# Ranking minibinder variants against a Halobacteria AIG2-like protein

The target is a gamma-glutamylcyclotransferase AIG2-like domain-containing protein from Halobacteria.

Target sequence: MDVFVYGTLTDHATATAVLDTYEYRGAAELVGLHRLDGRYPTLSPGGKTAGRILRTPDIEALDEYEGVDRGLYVRIAVPLASADESVECYVGDPDALGAPIEWPGEGDFERRVRAYCTEAGVVVRRPPE

Starting binder: QMSFKQRILRRMSEIKDRLVRSGGDDGEAQAEEYLSEDDGLSSDEEEEVRRLLRENLRNGLWN

Backbone model:
């Protein structure tokens, strides 16, 4: 599985500590969401975020590291521009993280994130070779 | 049965969750307090959790 990472997992030392098997697949840009720094980096509607594509079979380890079952981050699929593929992306829940971020829509946070990404055309873009 | 890394990640996620819910600004001191609790981890596991938390909190990896 391919994952767009933009925080602690961009550091190879952290990736080695968390994952048994992984490979960085290069730099990438998440268009339509911008990073908010802080104790727990997360994403907010609009703008763009620089990051990396990380390939690993160990998605369960990443979900644990990001606290998905604890409600800290959700994992969503984002289209890879100019490809018939998608990459996974972790988005922090503002209510859980205490971040002053407003996501449009109502109801379940993960559904609101997915709806925004579809409507705004959020994509991950690799640089040209 | 959970592996060494799985036990570490579970404990880190637990501490992160508690830090978030506490809302304090002194995350490293608070994390050390939680690590002092008996969590059933071996000394090697506790050392690795502490190392990862310190890297994430002090070196800007969580900023």

All structures and binding outcomes here are computed predictions, not measurements.

## Step 1. What does methionine in place of the binder's Lys5 do?

Result: Predicted binding is reduced. Lys5, in the binder's first helix, forms a salt bridge with target Asp20 and hydrogen bonds to the backbone of target Thr16 and Leu19. Methionine has a similar reach but lacks the charged amino group, which probably accounts for the loss. The variant cannot be placed reliably on the target, so its contacts are unknown. The starting design remains the parent, the best design so far.

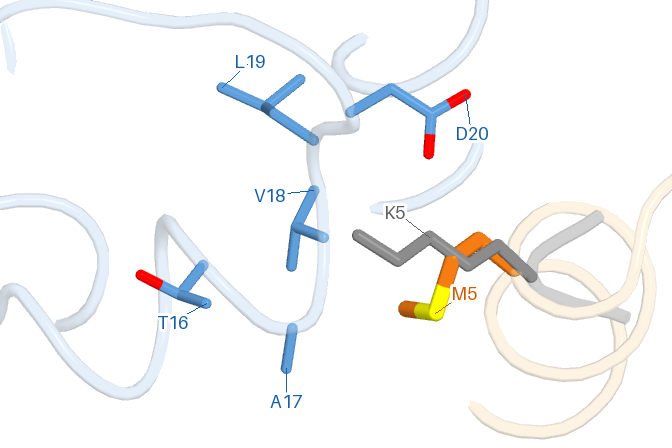
Methionine (orange, new) in place of Lys5 (gray, old), with target residues Thr16 through Asp20 in blue. Here and below, any dashes link polar atoms that lie close in one sampled model; the text follows the consensus of the predictions, so the two can differ.

## Step 2. How does asparagine in place of Arg10 fare?

Result: Predicted binding is essentially unchanged. From the first helix, Arg10 only grazes target Glu64 and Arg70. Asn10 hydrogen bonds to Glu64, and the backbone of binder Leu19 gains a hydrogen bond to target Arg39. These bonds may do little more than replace bonds to water. The parent keeps Arg10.

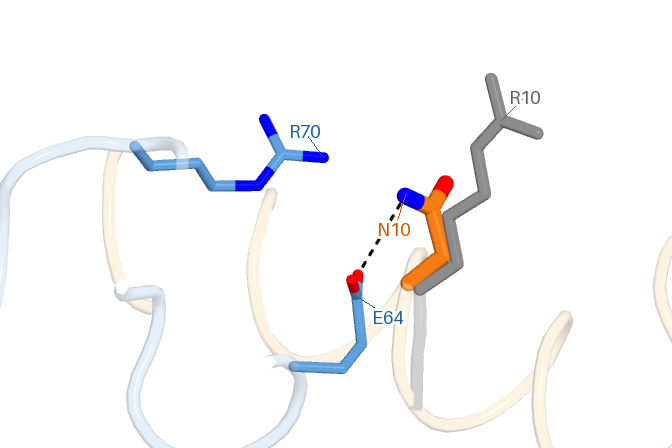
Asparagine in place of Arg10, beside target Glu64 and Arg70.

## Step 3. What happens with phenylalanine in place of Trp62?

Result: By the model, this variant is more likely to bind. Trp62, in the binder's C-terminal tail, rests against target Arg39 and Tyr40. Phe62 settles among target Tyr40, Glu66, Leu72 and Tyr73, while its backbone hydrogen bonds to target Thr8. The smaller ring appears to fit a largely hydrophobic site that tryptophan does not fully enter.

Other contacts shift too. Binder Leu61 now lies against target Arg39 and Tyr40, and binder Asp17 gains a salt bridge with target Arg70, although binder Gly24 loses its backbone bond to Arg39. This variant becomes the parent.

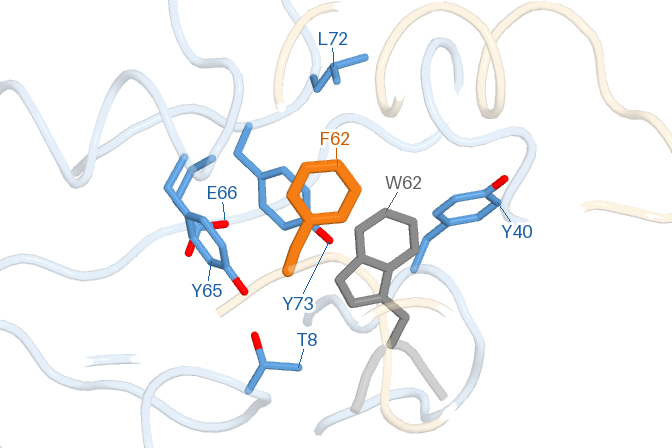
Phenylalanine in place of Trp62 near target Thr8, Tyr40, Leu72 and Tyr73, with the old binder overlaid on the new pose.

## Step 4. What about tyrosine in place of Leu61?

Result: The substitution reduces predicted binding. Leu61, also in the tail, contacts target Arg39 and Tyr40 and shares a backbone hydrogen bond with Arg39. Tyr61 trades these for contact with target Pro41. Next door, binder Phe62 loses its bonds to target Thr8 and its contact with target Glu66, suggesting that tyrosine pulls the tail out of position. Leu61 stays.

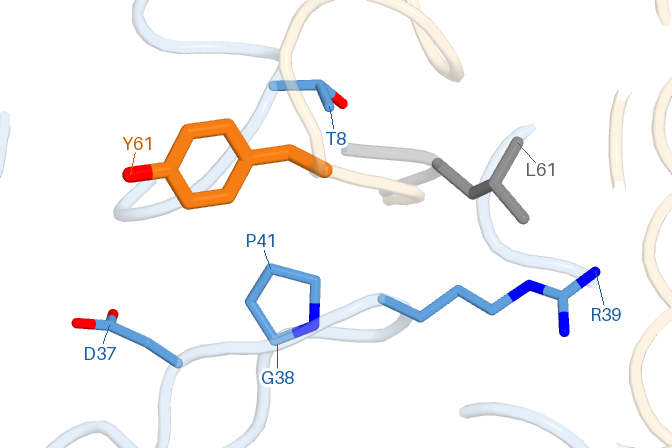
Tyrosine in place of Leu61 near target Thr8, Arg39 and Pro41, with the old binder overlaid on the new pose.

## Step 5. What is the effect of glutamate in place of Arg21?

Result: The model makes binding less likely. Arg21, in the first helix, donates a hydrogen bond to the backbone of target Arg70. Glutamate cannot do that and finds no lasting contact.

Elsewhere, binder Ser13 exchanges packing for a hydrogen bond at target Glu64, and binder Gly24 and Phe62 gain contacts. However, binder Lys16 loses its bond to target Tyr65, and binder Val20 parts from target Leu97. The losses seem to outweigh the gains, and Arg21 is retained.

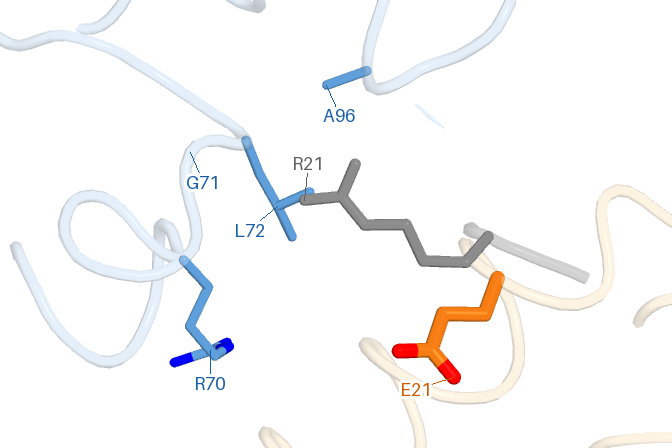
Glutamate in place of Arg21, with target Arg70, Gly71, Leu72 and Ala96.

## Step 6. How does valine in place of Asn63 compare?

Result: Predicted binding is improved. Asn63, the binder's last residue, makes backbone hydrogen bonds along target Tyr6 through Leu9, and its side chain bonds to target Tyr6 and Glu66. Val63 keeps only the backbone bonds to target Tyr6, Gly7 and Glu66, but nestles against target Tyr6, Gly7, Pro41 and Tyr73. Covering these rings with a nonpolar side chain is plausibly worth more than the lost bonds. Val63 is carried forward.

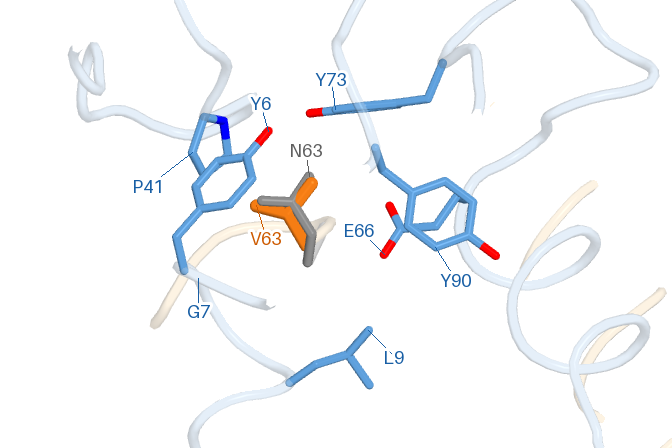
Valine in place of Asn63, among target Tyr6, Gly7, Pro41, Glu66 and Tyr73.

## Step 7. What does arginine in place of Lys5 do?

Result: The predicted likelihood of binding stays about level. Arg5 preserves the salt bridge with target Asp20, and bonds to the target backbone at Ala17 instead of Thr16 and Leu19. Taken with the methionine variant, this suggests that a positive hydrogen bond donor matters more than its exact shape. The parent keeps Lys5.

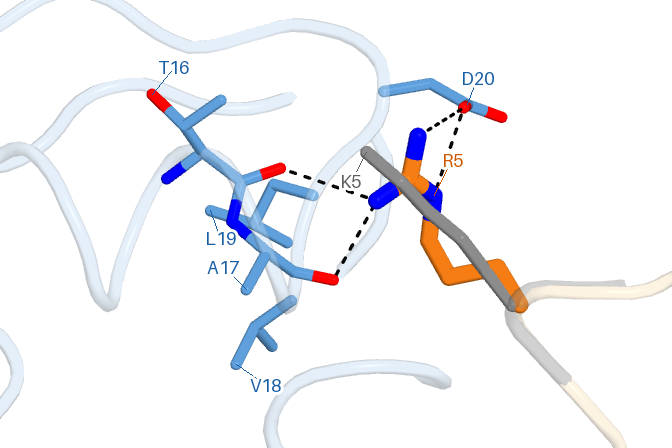
Arginine in place of Lys5, beside target Thr16 through Asp20.

## Step 8. What happens with isoleucine in place of Val20?

Result: Predicted binding drops. Both side chains reach from the first helix to target Tyr40, Leu72 and Leu97, so the contacts do not explain the difference. Isoleucine's extra carbon might crowd this hydrophobic patch, but that is conjecture. Val20 stays.

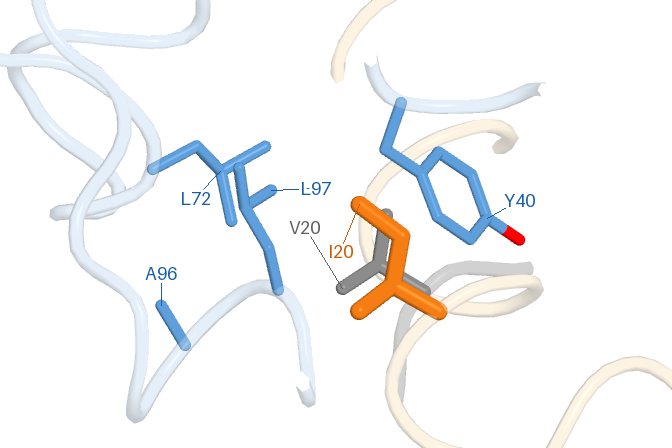
Isoleucine in place of Val20, with target Tyr40, Leu72, Ala96 and Leu97.

## Step 9. How does methionine in place of Val63 fare?

Result: This variant is far less likely to bind, by the model. Met63 extends to target Val5 and Tyr90 but gives up valine's contact with target Pro41. Its backbone bonds slide from target Tyr6 and Gly7 to Gly7 and Thr8, and binder Val20 loses touch with target Leu72. Being hydrophobic is apparently not enough, as the longer chain may unseat the binder. The parent keeps Val63.

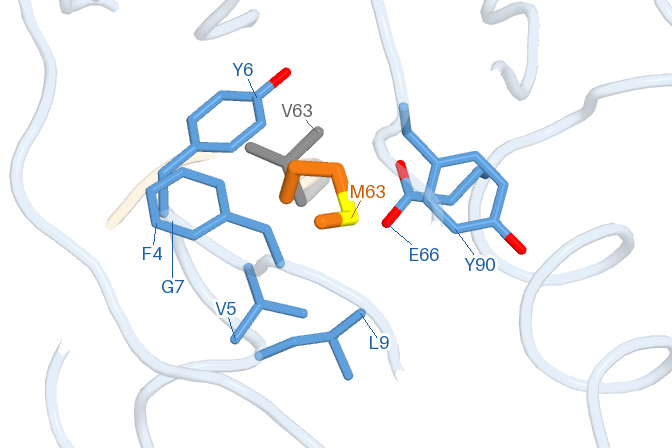
Methionine in place of Val63, among target Val5, Tyr6, Gly7, Glu66 and Tyr90.

## Step 10. What about alanine in place of Gly27?

Result: The model predicts improved binding. Gly27, in the second helix, scarcely reaches target Arg39, whereas alanine's methyl group rests against it. Alanine also favors a helix more than glycine does, so both packing and a steadier helix could contribute. Ala27 joins the parent.

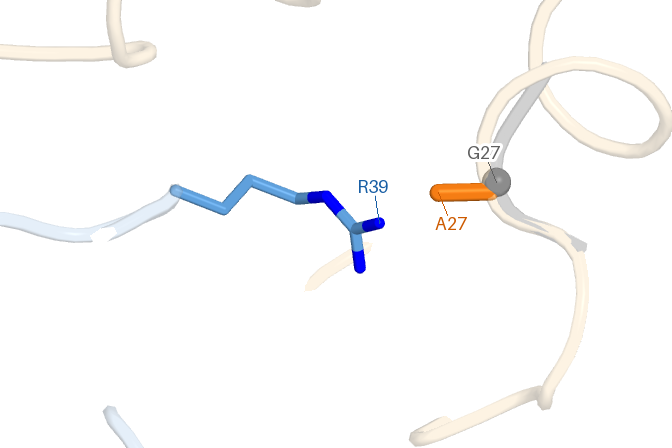
Alanine in place of Gly27, beside target Arg39.

## Step 11. What is the effect of asparagine in place of Val63?

Result: Restoring the starting residue reduces predicted binding. Asn63 recovers backbone bonds to target Thr8 and Leu9 and a side-chain bond to target Glu66, but loses the packing against target Gly7, Pro41 and Tyr73. As in step 6, extra hydrogen bonds do not seem to compensate, perhaps because an amide must shed water to form them. Val63 is retained.

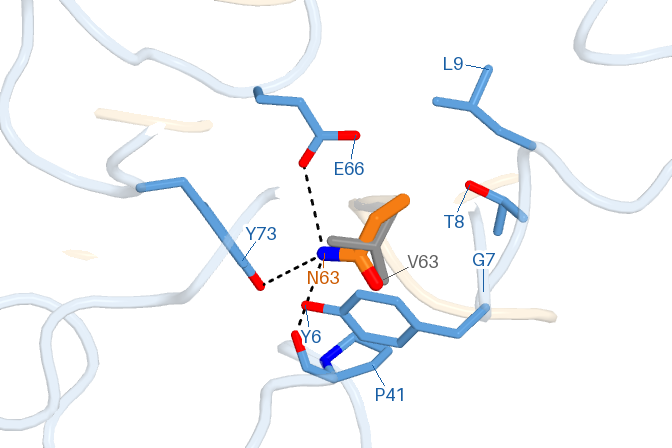
Asparagine in place of Val63, with target Tyr6 through Leu9, Pro41, Glu66 and Tyr73.

## Step 12. How does phenylalanine in place of Leu61 compare?

Result: There is little change in predicted binding. Like leucine, Phe61 lies against target Arg39 and Tyr40 and holds the backbone bond to Arg39. Since a ring is tolerated, tyrosine's setback in step 4 may trace to its hydroxyl group. The parent keeps Leu61.

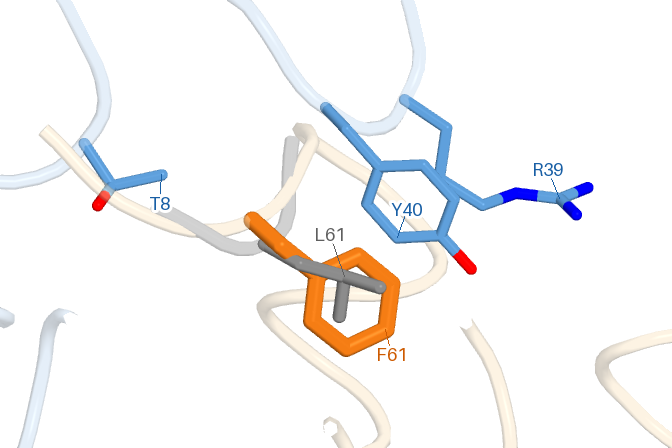
Phenylalanine in place of Leu61, near target Thr8, Arg39 and Tyr40.

## Step 13. What does threonine in place of Val63 do?

Result: Binding becomes less likely in the model. Threonine has nearly valine's shape, with a hydroxyl replacing a methyl. It still touches target Tyr6 and Tyr73 and adds backbone bonds to target Thr8 and Leu9, but no longer packs against target Gly7 or Pro41. With size so closely matched, polarity is the likely cost. Val63 stays.

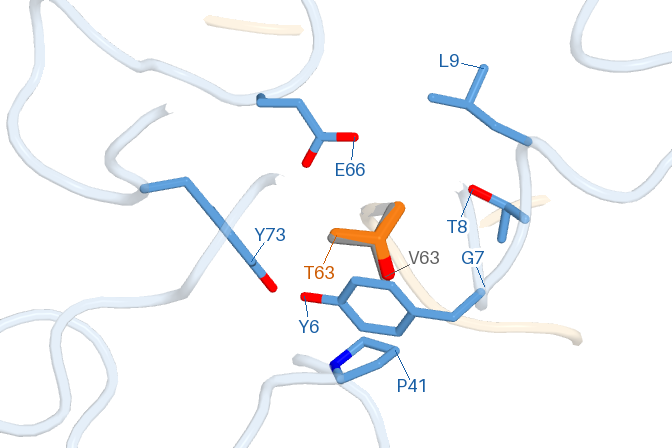
Threonine in place of Val63, among target Tyr6 through Leu9, Pro41 and Tyr73.

## Step 14. What happens with glutamine in place of Val63?

Result: Predicted binding is greatly reduced. Gln63 reaches target Val5, and its side chain bonds to target Glu66 and the backbone of target Tyr6. However, the bonds made by valine's backbone disappear, as does the backbone pairing of binder Phe62 with target Thr8. Glutamine seems to combine the drawbacks of length and polarity, and it is not kept.

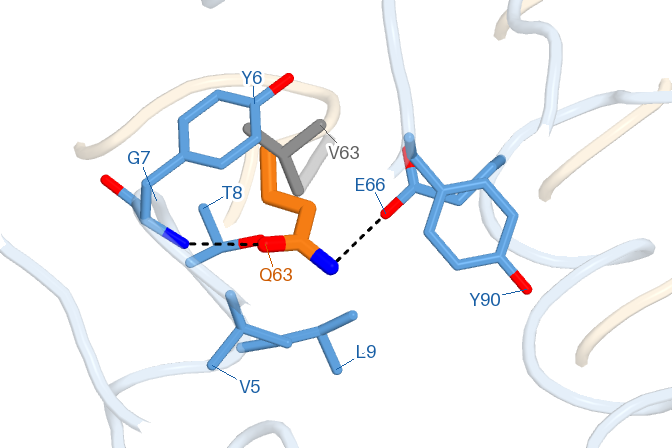
Glutamine in place of Val63, with target Val5, Tyr6, Thr8 and Glu66.

## Step 15. How does aspartate in place of Phe62 fare?

Result: The model rates binding as much less likely. Phe62 sits among target Tyr40, Glu66, Leu72 and Tyr73, while the aspartate variant yields no dependable bound structure. Presumably, removing the ring empties the hydrophobic site and brings a negative charge close to that of Glu66. Phe62 remains.

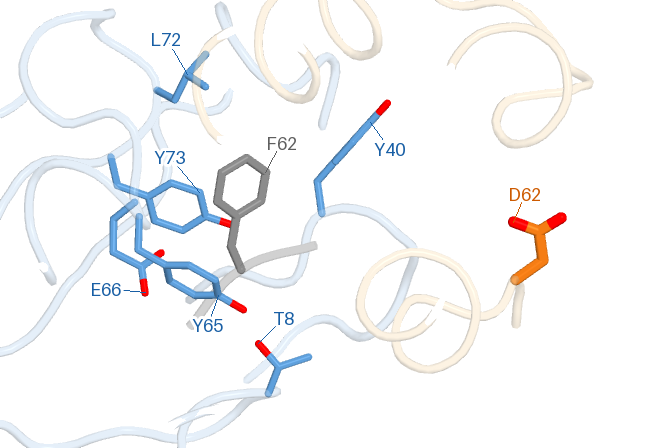
Aspartate in place of Phe62, overlaid on the parent's pose near target Tyr40, Glu66, Leu72 and Tyr73.

## Step 16. What about alanine in place of Gly24 together with methionine in place of Leu61?

Result: Together they improve predicted binding. Gly24, in the loop after the first helix, has no persistent target contact, and Ala24 only brushes target Arg39. Met61 keeps leucine's backbone bond to Arg39 and its packing against target Arg39 and Tyr40.

Such similar contacts leave the gain unexplained. Alanine might stiffen the loop, or flexible methionine might fit more closely, but neither is tested alone, so neither can take the credit. Both are carried forward.

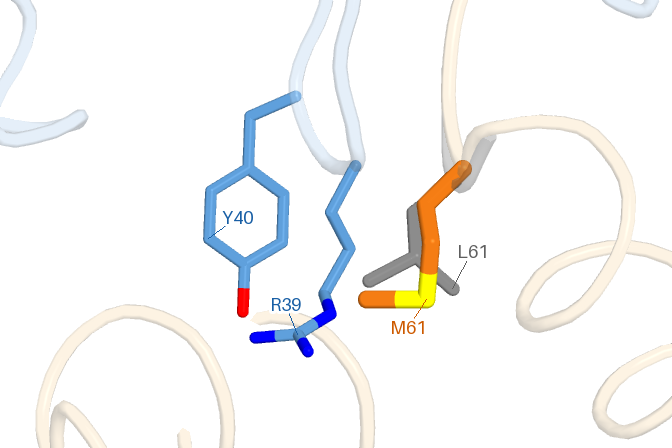
Methionine in place of Leu61, beside target Arg39 and Tyr40.

## Step 17. What is the effect of tyrosine in place of Lys16?

Result: Predicted binding falls sharply. Lys16, in the first helix, hydrogen bonds to the backbone of target Tyr65, a residue that Tyr16 hardly contacts. The salt bridge with target Arg70 passes from binder Asp17 to Glu14, binder Arg10 meets target Glu64, and binder Val20 loses target Leu72. The pattern suggests that the bulky ring shifts the helix along the target. Lys16 stays.

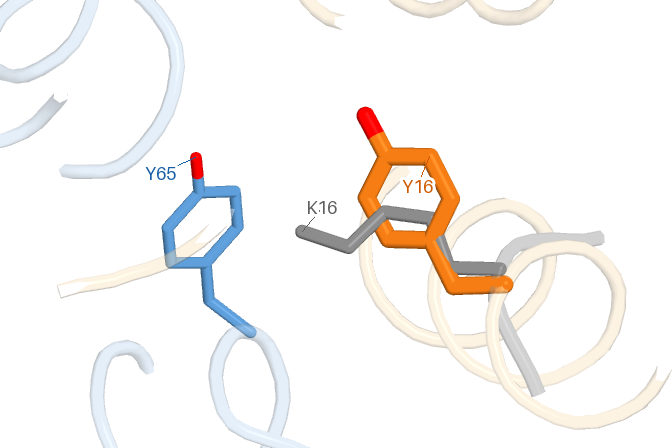
Tyrosine in place of Lys16, beside target Tyr65.

## The top-ranked design

The best design comes from step 16 and is predicted to be far more likely to bind than the start, with a confidently modelled interface. It carries alanine in place of both Gly24 and Gly27, methionine in place of Leu61, phenylalanine in place of Trp62 and valine in place of Asn63.

Final binder: QMSFKQRILRRMSEIKDRLVRSGADDAEAQAEEYLSEDDGLSSDEEEEVRRLLRENLRNGMFV

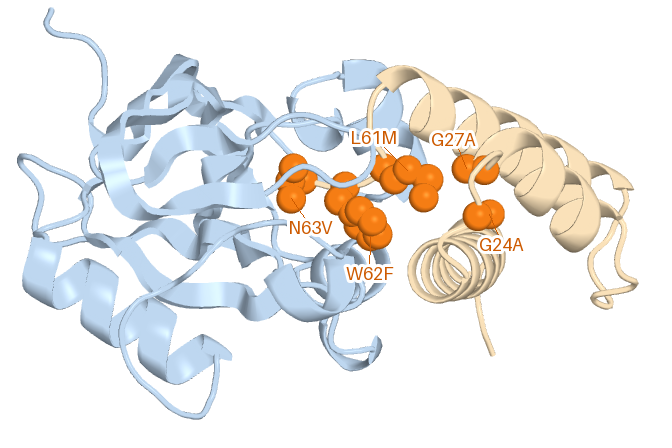
The final complex, with the target pale blue, the binder pale orange and side chains that differ from the start as orange spheres.

## What this target wants from a binder

The predictions favor a tail that hydrogen bonds through its backbone and presents well-fitted nonpolar side chains. Binder position 62 does best with phenylalanine, less well with tryptophan and very poorly with aspartate. Position 63 favors compact, nonpolar valine: small polar residues rank lower, and longer methionine and glutamine much lower. Position 61 accepts leucine, phenylalanine or methionine against target Arg39 and Tyr40, but disfavors tyrosine. In the second helix, alanine at 27 adds packing against that same arginine.

Along the binder's first helix, the model favors a positive charge at 5 facing target Asp20, valine at 20 on the hydrophobic patch, and Lys16 and Arg21 as slender hydrogen bond donors to the target backbone. Methionine at 5, tyrosine at 16, isoleucine at 20 and glutamate at 21 are best avoided. So is giving up snug nonpolar packing in the tail merely to add hydrogen bonds.